Client: The target is a leucine-rich repeat protein from Prevotella sp.

Target sequence: METIDNGAFACSRIEQINIPSHIKTIGLSAFRNTGLKSLVIEKSDDDSEKCMICRQAFKHCMQLKKVYLSKNVCLNDDTVFSDCPVLKTIEFDNPEVACK

Starting minibinder: NNNKPLSKKRVKIIEKIVKLLRELIDMPADQRLKLLARVIKLQGKVGDKVVDDVDKVIDGVMNAKSKKKMLKAHKKYSKRLLRKVKNQ

Modelled complex:
Amino acid sequence: METIDNGAFACSRIEQINIPSHIKTIGLSAFRNTGLKSLVIEKSDDDSEKCMICRQAFKHCMQLKKVYLSKNVCLNDDTVFSDCPVLKTIEFDNPEVACK
Amino acid sequence: NNNKPLSKKRVKIIEKIVKLLRELIDMPADQRLKLLARVIKLQGKVGDKVVDDVDKVIDGVMNAKSKKKMLKAHKKYSKRLLRKVKNQ
Repeated sequence: METIDNGAFACSRIEQINIPSHIKTIGLSAFRNTGLKSLVIEKSDDDSEKCMICRQAFKHCMQLKKVYLSKNVCLNDDTVFSDCPVLKTIEFDNPEVACK
Repeated sequence: NNNKPLSKKRVKIIEKIVKLLRELIDMPADQRLKLLARVIKLQGKVGDKVVDDVDKVIDGVMNAKSKKKMLKAHKKYSKRLLRKVKNQ
């Protein structure tokens, strides 16, 4: 249970989600066309655990303004947040010790 | 997940996607998102070789500003996709 499958929440009306730190993969277009206003992907304390966000995972999230990503998150390519017209900030979980 | 030739199962999924997107165009706008969600789930099963070509059909249809333009985009990009599927 470490994968959010491809398209799993596509076109749903969810407005916010905190993705637990044990999620290792957010699949292709998993949250495409959602009503998300904010996104938090929480950090794992185990530095060997990574969260891969696949292509178009948050494409066309028309209301997504704020994204918080932990340092263990890896964006698969530049389409992860494509067509998010109001996305203003992507914040990393970057306490002073988390800069890498 | 790999670059192997497209299986008959994947070809059938691609054909289903094309058909569902055509049906989507005829639906009222407030019902299109449910069918789009099905299409996106199917897109995840077609493999990396054609996933971008499938996406061009989806984006072409969904970004169009009128039903006429949706039909034009669907025809254009579906022909390209299906040709690629046939030719590998």

Consultant: All structures and effects of sequence changes discussed here are inferred from computer predictions, not measured.

Client: Is G44K in the binder tolerated without loss of affinity?

Consultant: No, predicted affinity falls sharply. G44, in the binder's second helix, makes a backbone hydrogen bond to the target's N6. With lysine, no reliable bound arrangement emerges. Glycine probably allows a close approach that a long side chain obstructs.

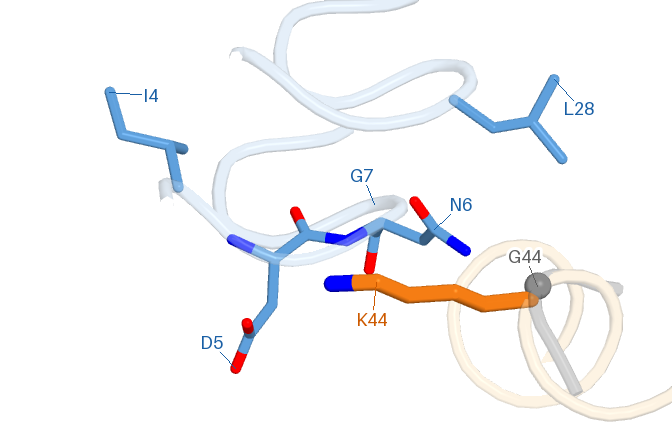
G44K laid onto the earlier design's pose near target N6, G7 and L28, with the old side chain gray, the new one orange and target residues blue. Here and below, any dashes link polar atoms that lie close in one sampled model; the discussion ignores those that don't recur across predictions.

Client: Would G44N hurt how this binder sticks to the target?

Consultant: Yes, it is predicted to hurt, though less than lysine. The docking again becomes uncertain, so even a shorter, neutral side chain may crowd the target's N6. The starting design remains the running best.

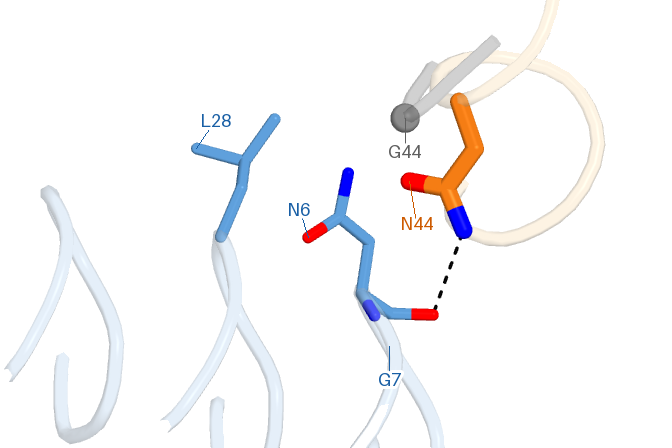
G44N beside target N6, G7 and L28.

Client: Determine whether binding rises after K41E+D52Q.

Consultant: No, predicted binding falls. Binder K41, in the second helix, rests against target G7 and A8, while D52, in the third, forms a salt bridge with target R55. Reversing one charge and removing the other leaves no dependable pose, and I cannot apportion the blame.

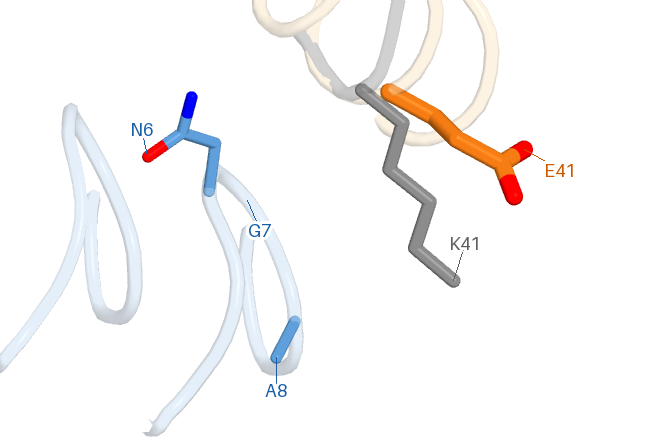
K41E near target N6, G7 and A8.

Client: After L21I+Q43W, does binding to the target go down?

Consultant: No, it stays about level in the prediction. Position 21, in the binder's first helix, has no lasting target contact with either residue. Q43, in the second, only grazes target L28, S29 and R32, whereas tryptophan settles against L28. That nonpolar contact brings the pair no net gain, so neither replacement is kept.

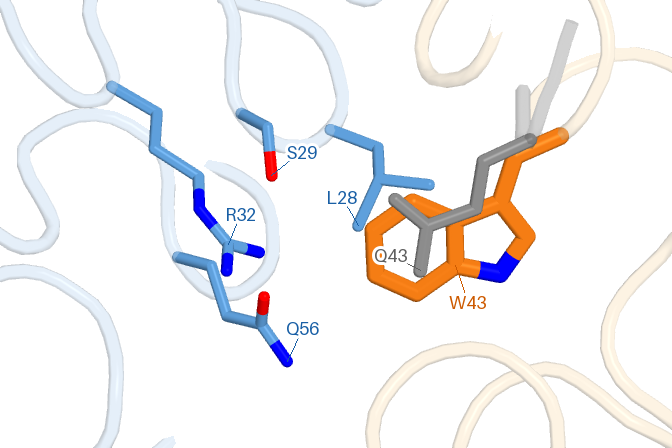
Q43W with target L28, S29, R32 and Q56.

Client: What does N63K do to the strength of the complex?

Consultant: It is predicted to strengthen it. N63, in the binder's third helix, merely brushes target H60. Lysine is longer and positive, and forms a salt bridge with target D83. The binder's M62 also gains packing against target N33 and H60. Both may help, and this becomes the running best.

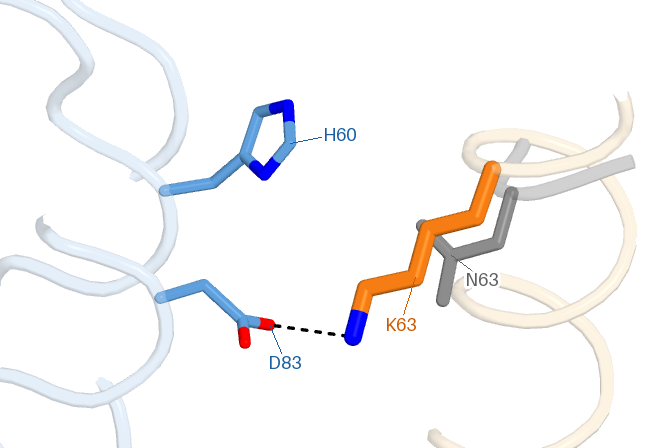
N63K near target H60 and D83.

Client: If the running best carried K19E, would its binding get stronger?

Consultant: No, predicted binding stays about the same. Neither residue at this first-helix position keeps contact with the target, which probably explains why the charge reversal matters little. K19 stays.

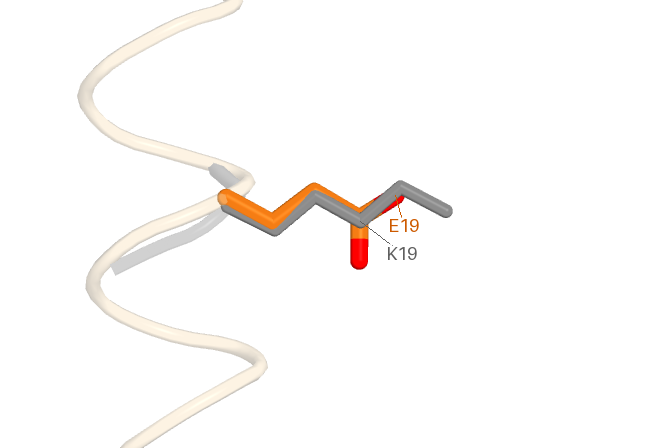
K19E, with no target residue close enough to draw.

Client: Is D48E+D52A tolerated without loss of affinity?

Consultant: No, the model predicts a loss. Position 48, in a binder loop, only skims target R55 with either acid. Alanine at 52 gives up the salt bridge to R55, and binder M62 loses its packing on target N33 and H60. The missing bridge is a plausible cause, but the two replacements are not separated.

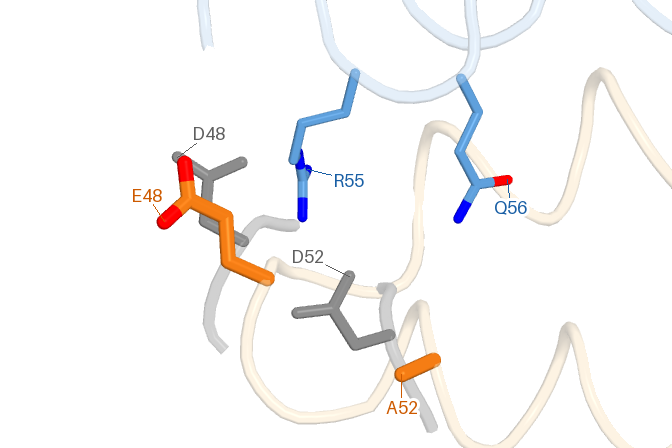
D48E+D52A near target R55 and Q56.

Client: Would K63A hurt how the binder sticks?

Consultant: Yes, it is predicted to hurt badly. Alanine cannot form the salt bridge to target D83, and the binder no longer docks convincingly. With lysine also outperforming asparagine, this suggests that a long, positive side chain matters here.

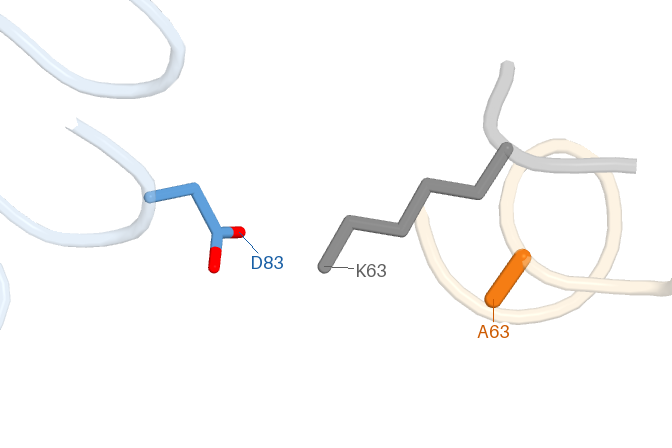
K63A opposite target D83.

Client: Determine whether binding rises after V51T.

Consultant: No, computed binding falls steeply. V51, in the binder's third helix, packs against target L28. Threonine is similar in size but swaps a methyl for a hydroxyl, and the pose becomes unreliable. This spot seems to need a nonpolar surface, although threonine may also weaken the helix.

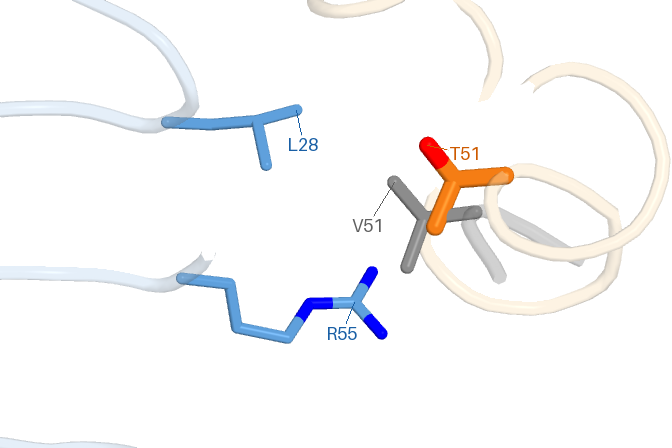
V51T beside target L28 and R55.

Client: After I40Y+I58Y, does binding go down?

Consultant: Yes, it goes far down in the prediction. I40, in the binder's second helix, lies against target A10 and R32, while I58, in the third, lightly touches R32. With both tyrosines there is no trustworthy pose. The rings may be too bulky, but either one could be responsible.

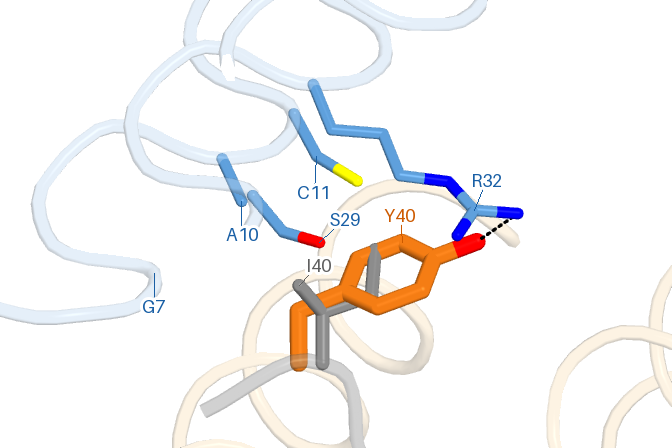
I40Y among target G7, A10, C11, S29 and R32.

Client: What does I58E+D59Q do to the strength of the complex?

Consultant: It greatly weakens the modelled complex. Binder D59 forms salt bridges with target R32 and K59, despite sitting near the target's similarly charged D83. Glutamine removes that charge, while glutamate puts one in place of the nonpolar I58 beside R32. The docking turns uncertain, so moving the acid one position along apparently cannot preserve the interface.

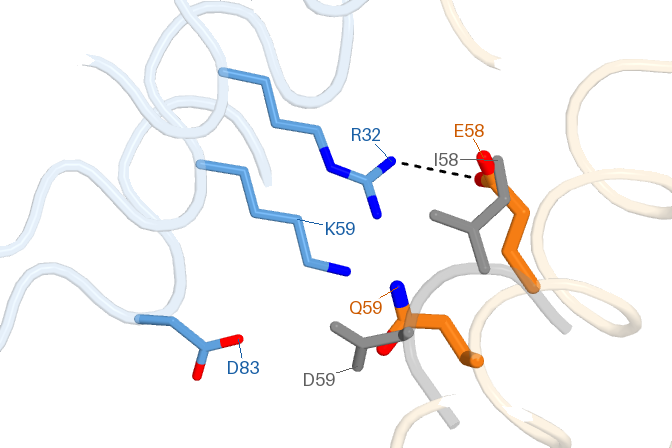
I58E+D59Q near target R32, K59 and D83.

Client: If the binder carried R10E, would its binding get stronger?

Consultant: No, it is expected to stay about the same. This is another charge reversal in the first helix, with no persistent target contact before or after. The running best still carries only N63K.

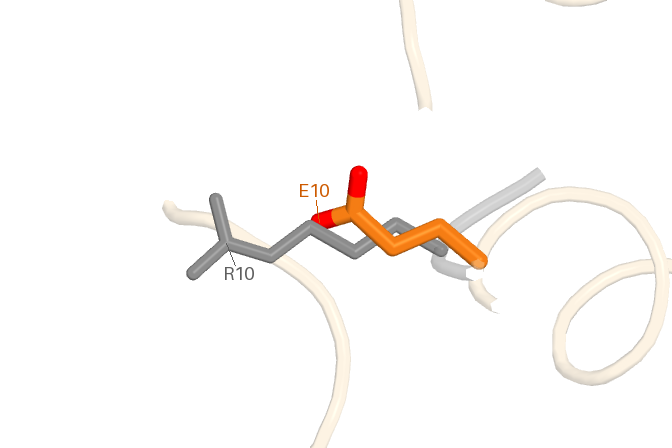
R10E, with no target residue within drawing range.

Client: Is V50F tolerated without loss of affinity?

Consultant: Yes, and predicted affinity even improves. Neither valine nor phenylalanine at this binder loop position holds a contact with the target, so the contacts do not explain the gain. The ring might steady the binder's own fold, but that is conjecture. The running best now carries V50F+N63K.

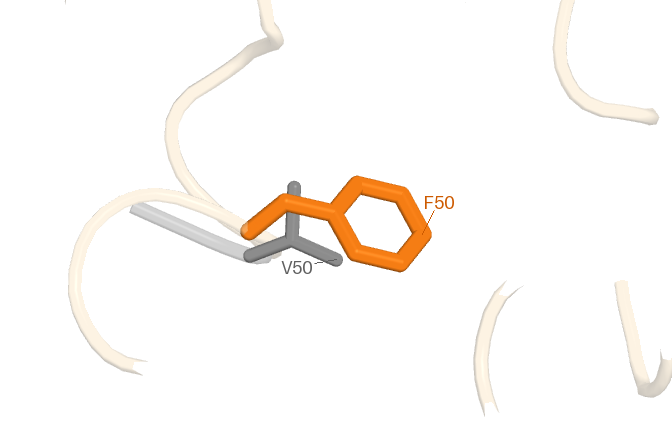
V50F, with no target residue near enough to show.

Client: Would D48G hurt how the binder sticks?

Consultant: Yes, it is predicted to hurt. In the running best, the loop residue D48 now forms a salt bridge with target R55, which glycine hardly reaches. Binder G44 regains its backbone hydrogen bond to target N6, which had faded, but that apparently cannot offset the lost charge or a looser loop.

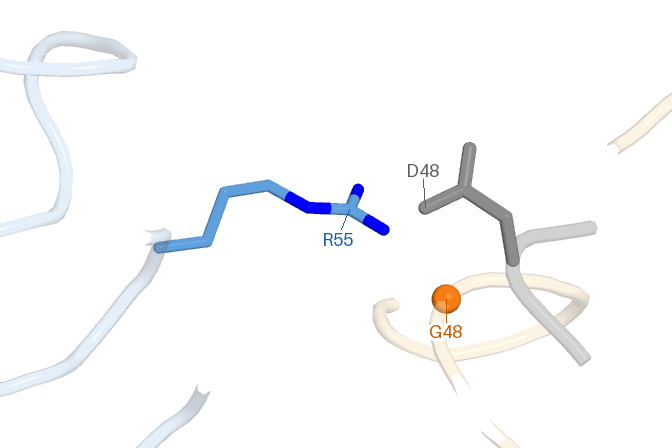
D48G near target R55.

Client: Determine whether binding rises after Q43H.

Consultant: No, predicted binding falls. Binder Q43 now packs against target L28, as does histidine, and G44 again recovers its bond to target N6. However, binder V51 loses its contact with L28. Tryptophan was tolerated alongside L21I in the starting design, so bulk alone is an unlikely cause, and the lost V51 contact is more plausible.

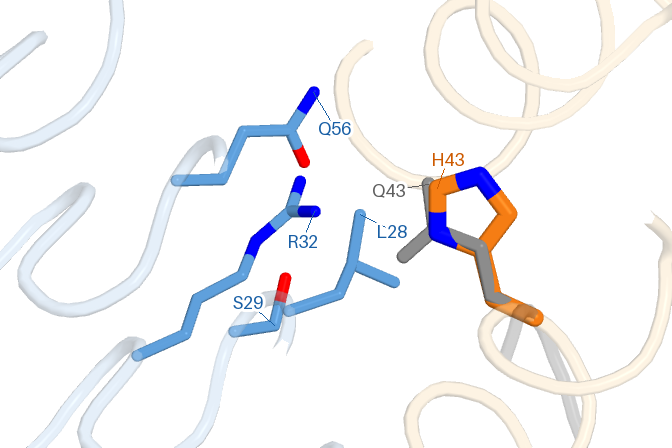
Q43H with target L28, S29, R32 and Q56.

Client: After G44D, does binding go down?

Consultant: Yes, the predicted drop is large. In the running best, G44 sits just within reach of target N6 and L28, and aspartate leaves no credible pose. Positive, neutral and negative replacements have all fared worse, which points to a lack of room rather than to charge.

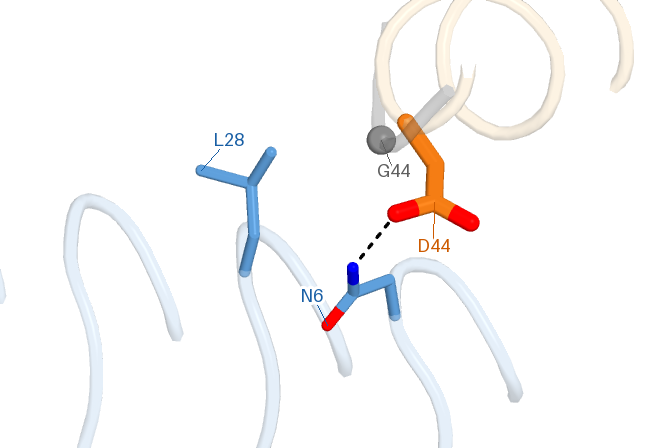
G44D beside target N6 and L28.

Client: What does K41N do to the strength of the complex?

Consultant: It is predicted to weaken it severely. Binder K41 lies against target G7, whereas asparagine makes a hydrogen bond to the backbone of target N6. That bond seems a poor exchange for lysine's length or positive charge.

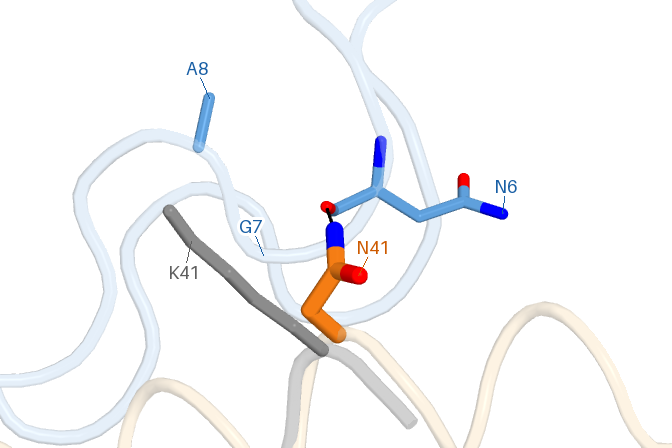
K41N near target N6, G7 and A8.

Client: If the binder carried R10E+K41R, would its binding get stronger?

Consultant: Yes, it is predicted to get stronger. Arginine keeps the packing on target G7, binder G44 regains its hydrogen bond to target N6, and E10 has no stable target contact. R10E alone made little difference on an earlier design, so the long, positive arginine is the likelier contributor, though it is not tested alone. Both replacements are kept.

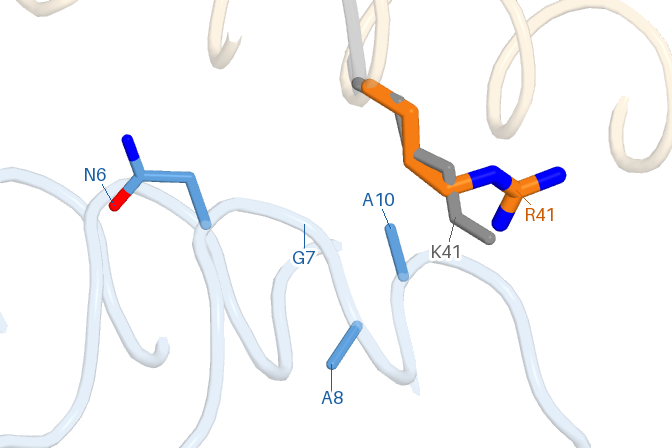
K41R among target N6, G7, A8 and A10.

Client: Which design is best overall?

Consultant: The one carrying R10E+K41R+V50F+N63K. Its modelled interface is confident, and its predicted binding is far better than the starting design's.

Final sequence: NNNKPLSKKEVKIIEKIVKLLRELIDMPADQRLKLLARVIRLQGKVGDKFVDDVDKVIDGVMKAKSKKKMLKAHKKYSKRLLRKVKNQ

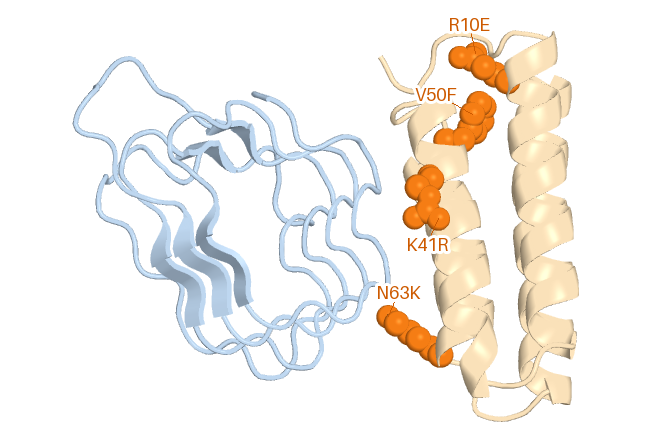
The final complex, with the target pale blue, the binder pale orange and side chains that differ from the start as orange spheres.

Client: What does this target want from a binder?

Consultant: The predictions favor two helices laid against the target's loops. In the binder's second helix, nonpolar L33, L36 and A37 cover target C11, though none is varied here, and I40 meets target A10 and R32. Position 41 does best long and positive against target G7, and position 44 as glycine beside target N6.

In the third helix, they favor nonpolar V51 against target L28 and I58 against target R32, acids at 55 and 59 for target R32 and K59, and lysine at 63 for target D83. An acid at 48 or 52 near target R55 also appears useful, although neither bridge features in the final model. Phenylalanine is favored at 50, without a contact to explain it.

They disfavor adding a side chain at 44, shortening 41 or 63, a polar residue at 51, histidine at 43, paired tyrosines at 40 and 58, and stripping away the acids that face the target's positive residues.